# Design review: a minibinder for an Actinomycetes thioredoxin-like negative regulator of GroEL

Target sequence, possibly one domain of the protein: MTDALIASMRRAVEAAPDDVVLRLHLAELLVGAGKGDDAVTHLGVVLAADPGNGKAHSLMTRAVGGAPDHQDFDWQAAENDLRA

Starting binder, 94 residues: SLRKIRYALRLVLILLKLVRDFIPDVDFKVRVEGEGKEEKIIVELEGEEYELSEEFFDKLAEYIRKSKISEEKRESLLDIVEIFKKFILKIMNQ

Backbone model:
Amino acid sequence: MTDALIASMRRAVEAAPDDVVLRLHLAELLVGAGKGDDAVTHLGVVLAADPGNGKAHSLMTRAVGGAPDHQDFDWQAAENDLRA
Amino acid sequence: SLRKIRYALRLVLILLKLVRDFIPDVDFKVRVEGEGKEEKIIVELEGEEYELSEEFFDKLAEYIRKSKISEEKRESLLDIVEIFKKFILKIMNQ
């Protein structure tokens, strides 16, 4: 359910890449789904276009602060193992 | 501890990519030096090398303050840098 909504919203953002409101909604969904790295990328675009956006700043704090401890940390462990 | 360095590296790479979104001409490079517990992250900003540290973030903030982007963009980017700095340094000190 949430993954389908994220996919739909991602398509909407791709169709209207300058729509800051749509992109912010996508970023919020990504944060809530534990996809902080993806969310940070979108939030950076939002803040470059709308630097005073308080919601984007709040979401950035959540995305950075929560993402490393709450997301697919195992994929980073696997990546590190491959480099060894 | 190895996972902490790799995690900090990923956050640094994401941060510097965001800085380039605001200041497209910025020149930075990132590498890891050493092995095991001796691993450290080296960041080059505009030709000057720093170990990833509070000093690096101070230099990055100074660079941003001198940039030609709008004051509103500058303030936002500095806030973003502070968010990343706090988490990166926290990770590295654990």

The site on this thioredoxin-like negative regulator of GroEL is mostly helical. Target residues V40, L47, M60 and V64 form a hydrophobic patch, bordered by acidic D37, by H57 and by a loop carrying P51 and G52. The binder lays helix 1 along the target stretch from D37 to A48, and helix 3 along the stretch from P51 to G65.

All structures and binding outcomes here are computed, not measured. Each mutant is compared with the parent sequence, meaning the best design up to that point.

## Helix 3 and the surface from P51 to V64

The first replacement is F to W at position 84, where the binder's phenylalanine rests on target V40 and V64. My guess, from the prediction, is that it weakens binding, so F84 stays. The mutant cannot be placed reliably on the target, but tryptophan's larger ring may be a poor fit for this space.

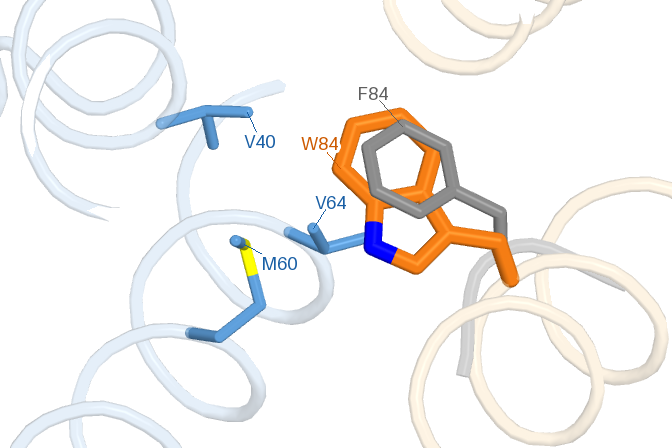
F to W at position 84, overlaid on the parent's pose, with the old side chain gray, the new one orange, and target V40, M60 and V64 blue. Each close-up shows one of several predicted models, with close polar atoms joined by dashes; the text counts only contacts that most of the models share.

S to I at position 76 changes a binder serine that touches target P51 and hydrogen-bonds to both its backbone and target H57. This variant is predicted to leave the binder less able to bind, and it is set aside. Its pose is uncertain. Isoleucine has no hydroxyl to make those bonds, and its branched bulk may also crowd the loop.

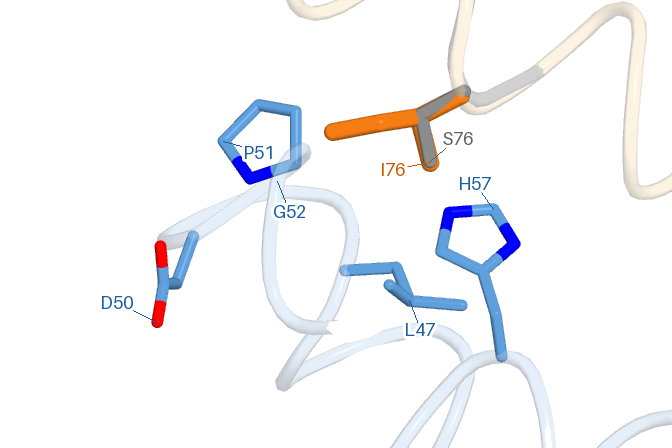
S to I at position 76, overlaid on the parent's pose, with target L47, P51, G52 and H57.

D to H at position 79 alters a binder residue lying against target H57. Under this replacement, predicted affinity holds steady, and the parent sequence is retained. No dependable pose emerges, so what the histidine touches is unknown.

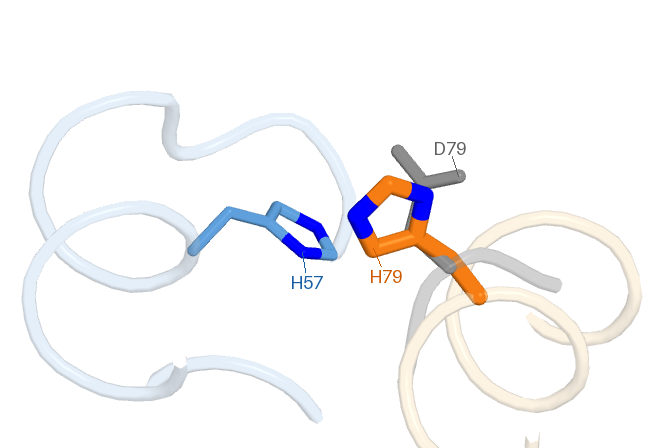
D to H at position 79, beside target H57.

## Helix 1 and the far end of helix 3

In helix 1, I to R at position 14 replaces an isoleucine that leans on target V40. The binder bearing arginine is expected to stick better than the parent sequence, and R14 is carried forward. It lies against target D37 and hydrogen-bonds to target T41. A long, positively charged side chain probably suits this acidic, polar border better than a short hydrophobic one.

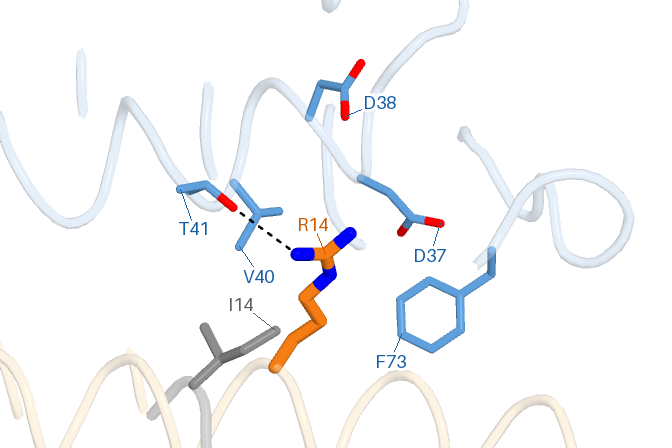
I to R at position 14, with target D37, D38, V40, T41 and F73.

L to A at position 2 trims a leucine at the start of helix 1 that has no lasting contact with the target. Going by the modelling, my guess is that binding is unchanged, and L2 stays. Alanine is equally uninvolved, which is the likely reason.

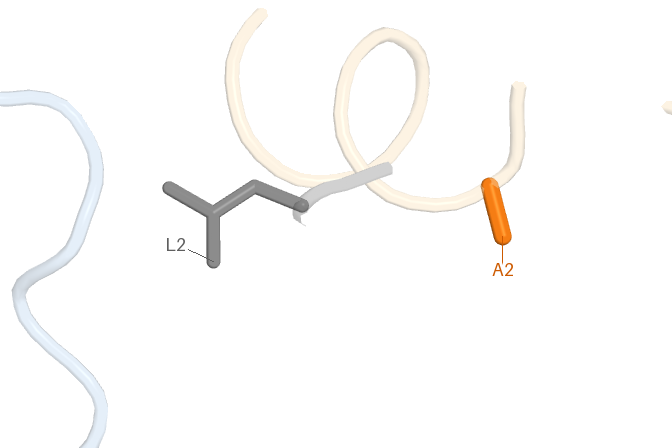
L to A at position 2, with the parent overlaid on the mutant's pose and no target residue near enough to draw.

F to K at position 87, late in helix 3, exchanges a ring that sits on target V64 and G65. The lysine variant is predicted to be far better able to bind, and it becomes the parent sequence. K87 keeps the contact with target V64 and adds a hydrogen bond to the backbone of target G65. Its carbon chain plausibly covers the valine while its amine satisfies an exposed carbonyl at the end of the target helix, which phenylalanine cannot do.

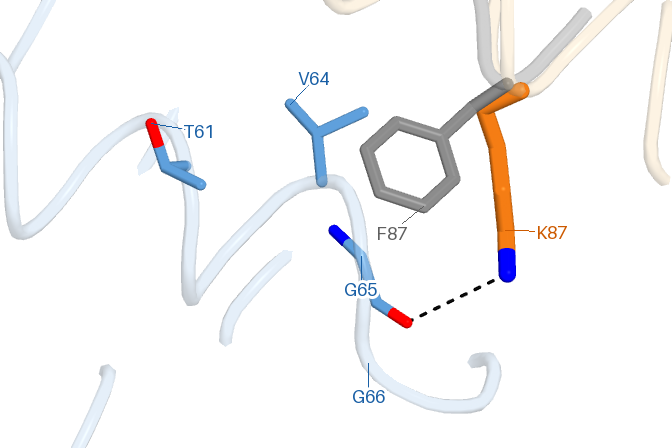
F to K at position 87, with target T61, V64, G65 and G66.

Back in helix 1, D to I at position 21 replaces an aspartate that touches target G44. Under this replacement, computed affinity goes up, and I21 is kept. The isoleucine meets target V45, so the benefit may come from matching a nonpolar surface with a nonpolar side chain. Other contacts shift too: binder L18 trades target G44 for V40, and binder I83 picks up target M60. Binder R10 no longer rests on target D37, and binder R14 loses its hydrogen bond to target T41.

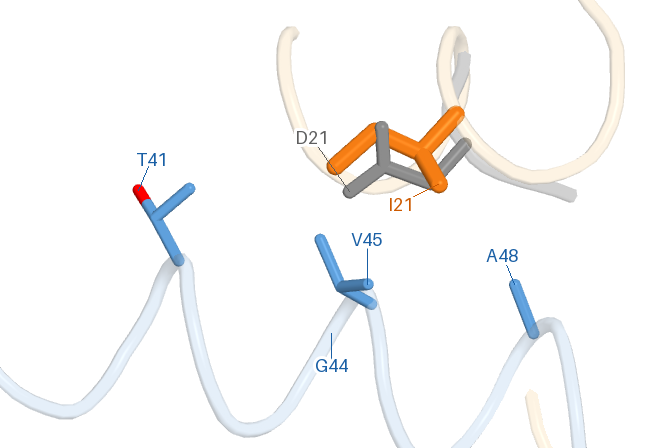
D to I at position 21, with target T41, G44, V45 and A48.

## The loop and strand after helix 1

D to K at position 27 reverses the charge of a binder loop residue with no persistent target contact. The binder bearing lysine is modelled to stick about as well as the parent sequence, which keeps D27. The lysine finds no partner either, and a contact between binder L13 and target L82 lapses without evident cost.

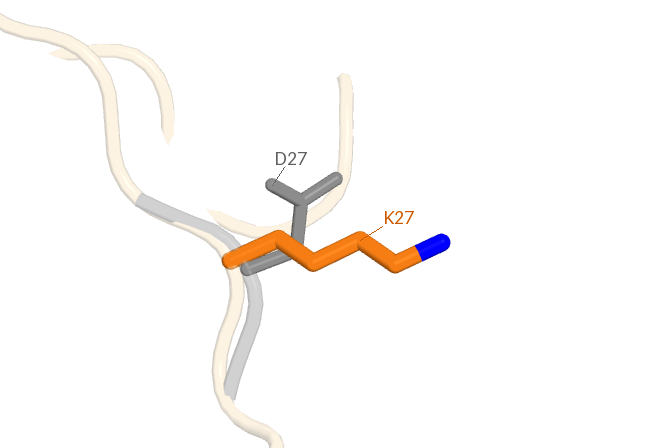
D to K at position 27, with no target residue close enough to show.

R to V at position 31 changes an arginine in strand 1 that does not regularly meet the target. My reading of the prediction is that binding stays much the same, so the replacement is not adopted. Valine generally suits strands, but it gains no target contact here. Binder L13 loses touch with target L82, as does binder R14 with target F73.

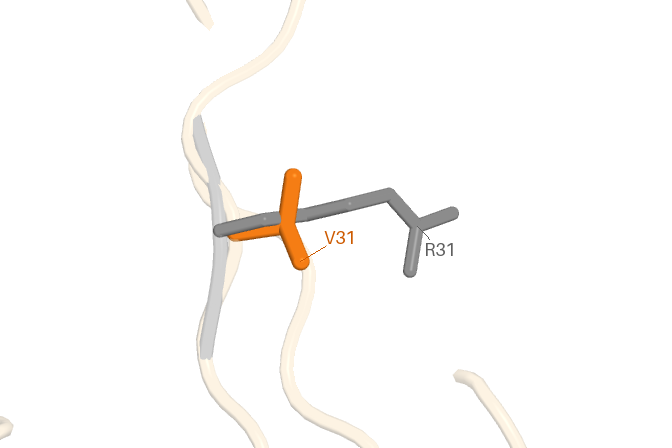
R to V at position 31, with the parent overlaid on the mutant's pose and no target residue within drawing range.

On the same strand, K to L at position 29 replaces a lysine that also lacks a steady target partner. This variant is expected to be about as able to bind, and K29 remains. Leucine makes no stable contact, and binder R14 again parts from target F73. These loop and strand positions seem to contribute little directly to the interface.

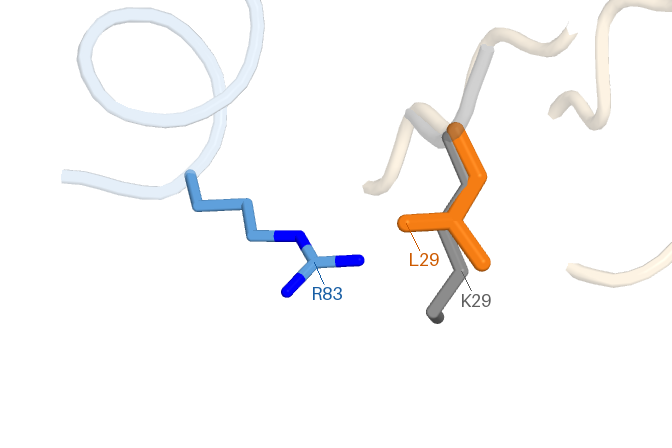
K to L at position 29, with target R83.

## The hydrophobic patch and its rim at P51 and H57

S to Y at position 76 returns to the helix 3 serine that nestles against target P51, bonding to its backbone and to target H57. Under this replacement, predicted affinity drops sharply, and serine stays. The mutant has no trustworthy pose. Tyrosine does carry a hydroxyl, but much farther from the backbone. Together with the isoleucine result, this suggests that the position needs a small side chain that can hydrogen-bond at short range.

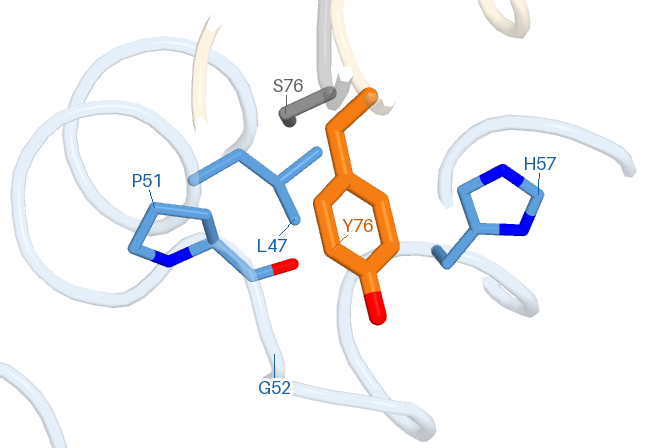
S to Y at position 76, with target L47, P51, G52 and H57.

L to W at position 18 enlarges a helix 1 leucine that now contacts target V40 and M60. The binder bearing tryptophan is predicted to stick far worse than the parent sequence, and it is dropped. Its placement is unresolved, though a bulky ring here could well hold helix 1 away from the target.

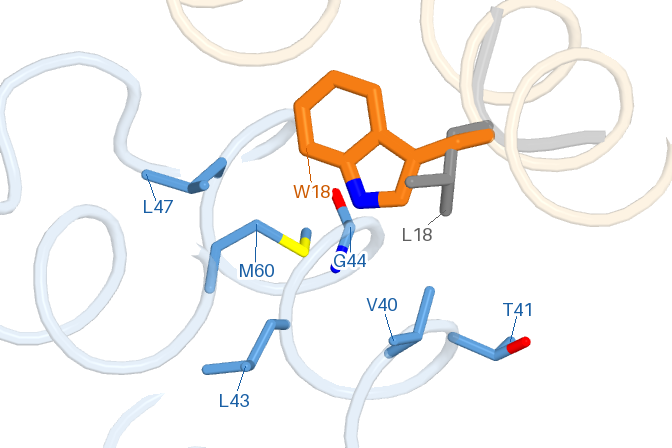
L to W at position 18, overlaid on the parent's pose, with target V40, G44, L47 and M60.

F to M at position 84 replaces the helix 3 ring, which in this parent sequence rests on target V64. My guess from the computed result is that it weakens binding, so F84 is retained. Methionine still reaches that valine, and binder I21 gains target G44. However, binder L9 loses target W75, binder R14 loses target F73, and binder R20 loses its hydrogen bond to the backbone of target L82. A flexible chain may seat the binder less firmly than the rigid ring.

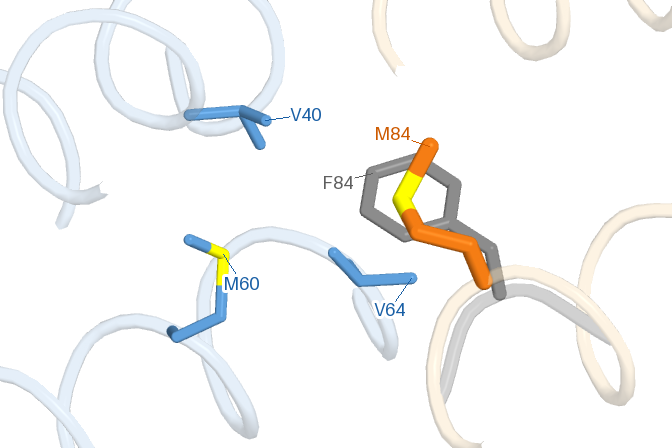
F to M at position 84, with target V40, M60 and V64.

D to Y at position 79 changes a binder aspartate that by now only grazes target H57. The tyrosine variant is predicted to be about as able to bind, and D79 stays. The ring lies on target H57 and hydrogen-bonds to target T61, while binder L13 gains target W75. In exchange, binder S76 loses its bond to the backbone of target P51, and binder I83 loses target M60. The gains and losses may simply cancel.

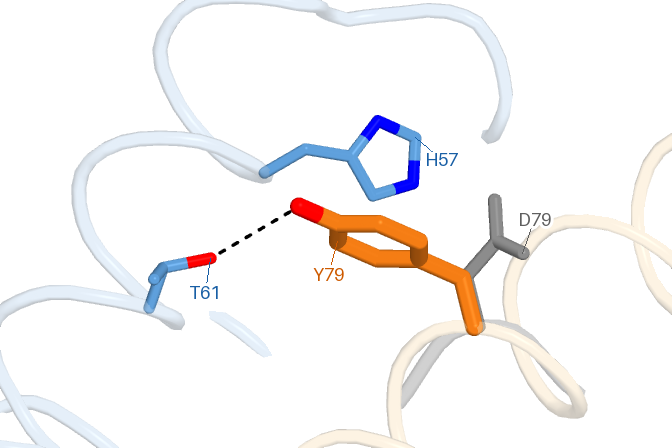
D to Y at position 79, with target H57 and T61.

F to L at position 84 puts a branched aliphatic side chain in place of the binder ring that touches target V64. Under this replacement, modelled affinity falls steeply, and the parent sequence stands. Leucine keeps the valine contact, but binder R14 loses target F73, binder L18 loses target M60, and binder S76 loses its bond to the backbone of target P51. Since tryptophan and methionine also fare worse, phenylalanine's size and flat shape probably matter more than hydrophobicity alone.

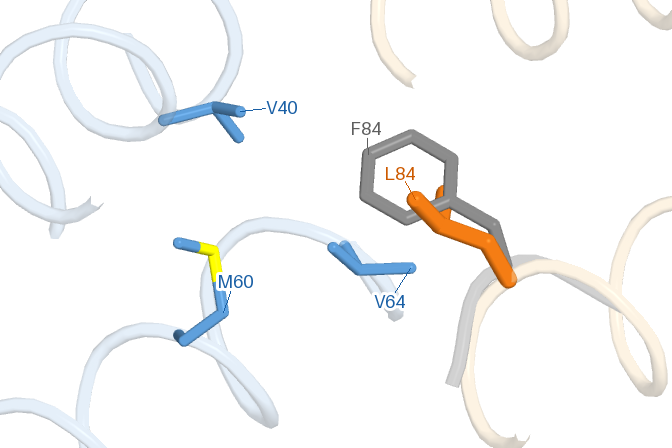
F to L at position 84, with target V40, M60 and V64.

L to V at position 18 shortens the helix 1 leucine that lies against target V40 and M60. The binder bearing valine is expected to stick better than the parent sequence, and V18 is adopted. It sits on target V40 and G44. Binder R10, I21 and F84 gain contacts with target D37, G44 and V40 respectively, while binder L13 loses target L82. A smaller side chain may let the helices settle closer together, which would also account for the tryptophan result.

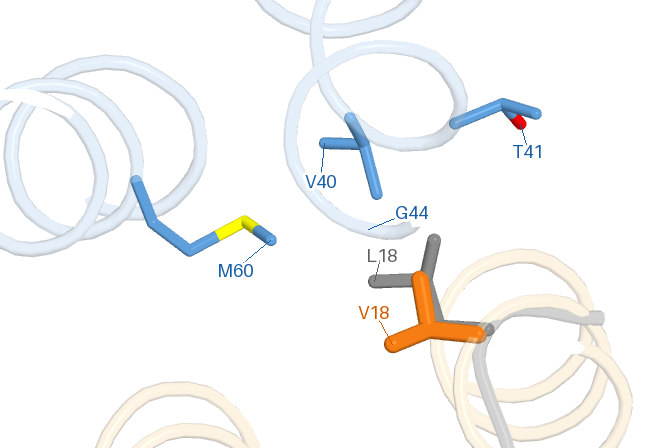
L to V at position 18, with target V40, T41, G44 and M60.

## The interface as a whole

The best design of the series: SLRKIRYALRLVLRLLKVVRIFIPDVDFKVRVEGEGKEEKIIVELEGEEYELSEEFFDKLAEYIRKSKISEEKRESLLDIVEIFKKKILKIMNQ

It combines I to R at position 14, L to V at position 18, D to I at position 21 and F to K at position 87. It is predicted to bind far better than the starting design, and its interface is modelled with confidence. Binder R14 now forms a salt bridge with target D37 and a hydrogen bond to that residue's backbone.

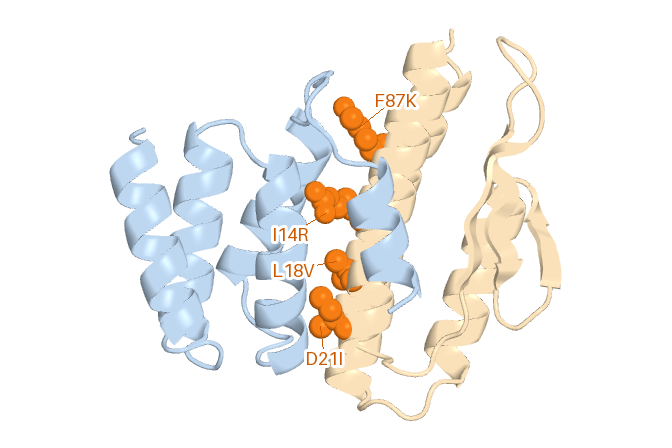
The whole final complex, with the target pale blue, the binder pale orange and the side chains that differ from the start as orange spheres.

The predictions favor a closely fitted hydrophobic center. On binder helix 1, that means a compact valine at 18 against target V40 and G44, and a nonpolar isoleucine at 21 against target G44 and V45. On helix 3, it means phenylalanine at 84 over target V40 and V64. Binder F22, I80 and I83 complete this surface, though no mutant tests them.

Around that center, they favor polar side chains of suitable reach: arginine at 14 for target D37, lysine at 87 for the backbone of target G65, and a small serine at 76 for target P51 and H57. The model also shows untested contacts, including binder R6, L9 and R10 on target W75, a salt bridge from binder K17 to target D81, and binder L16, R20 and F28 around target L82.

The replacements tried at binder positions 2, 27, 29, 31 and 79 make little predicted difference. What the predictions advise against is a bulky ring at 18, a larger residue in place of serine at 76, and exchanging phenylalanine at 84, even for another hydrophobic side chain.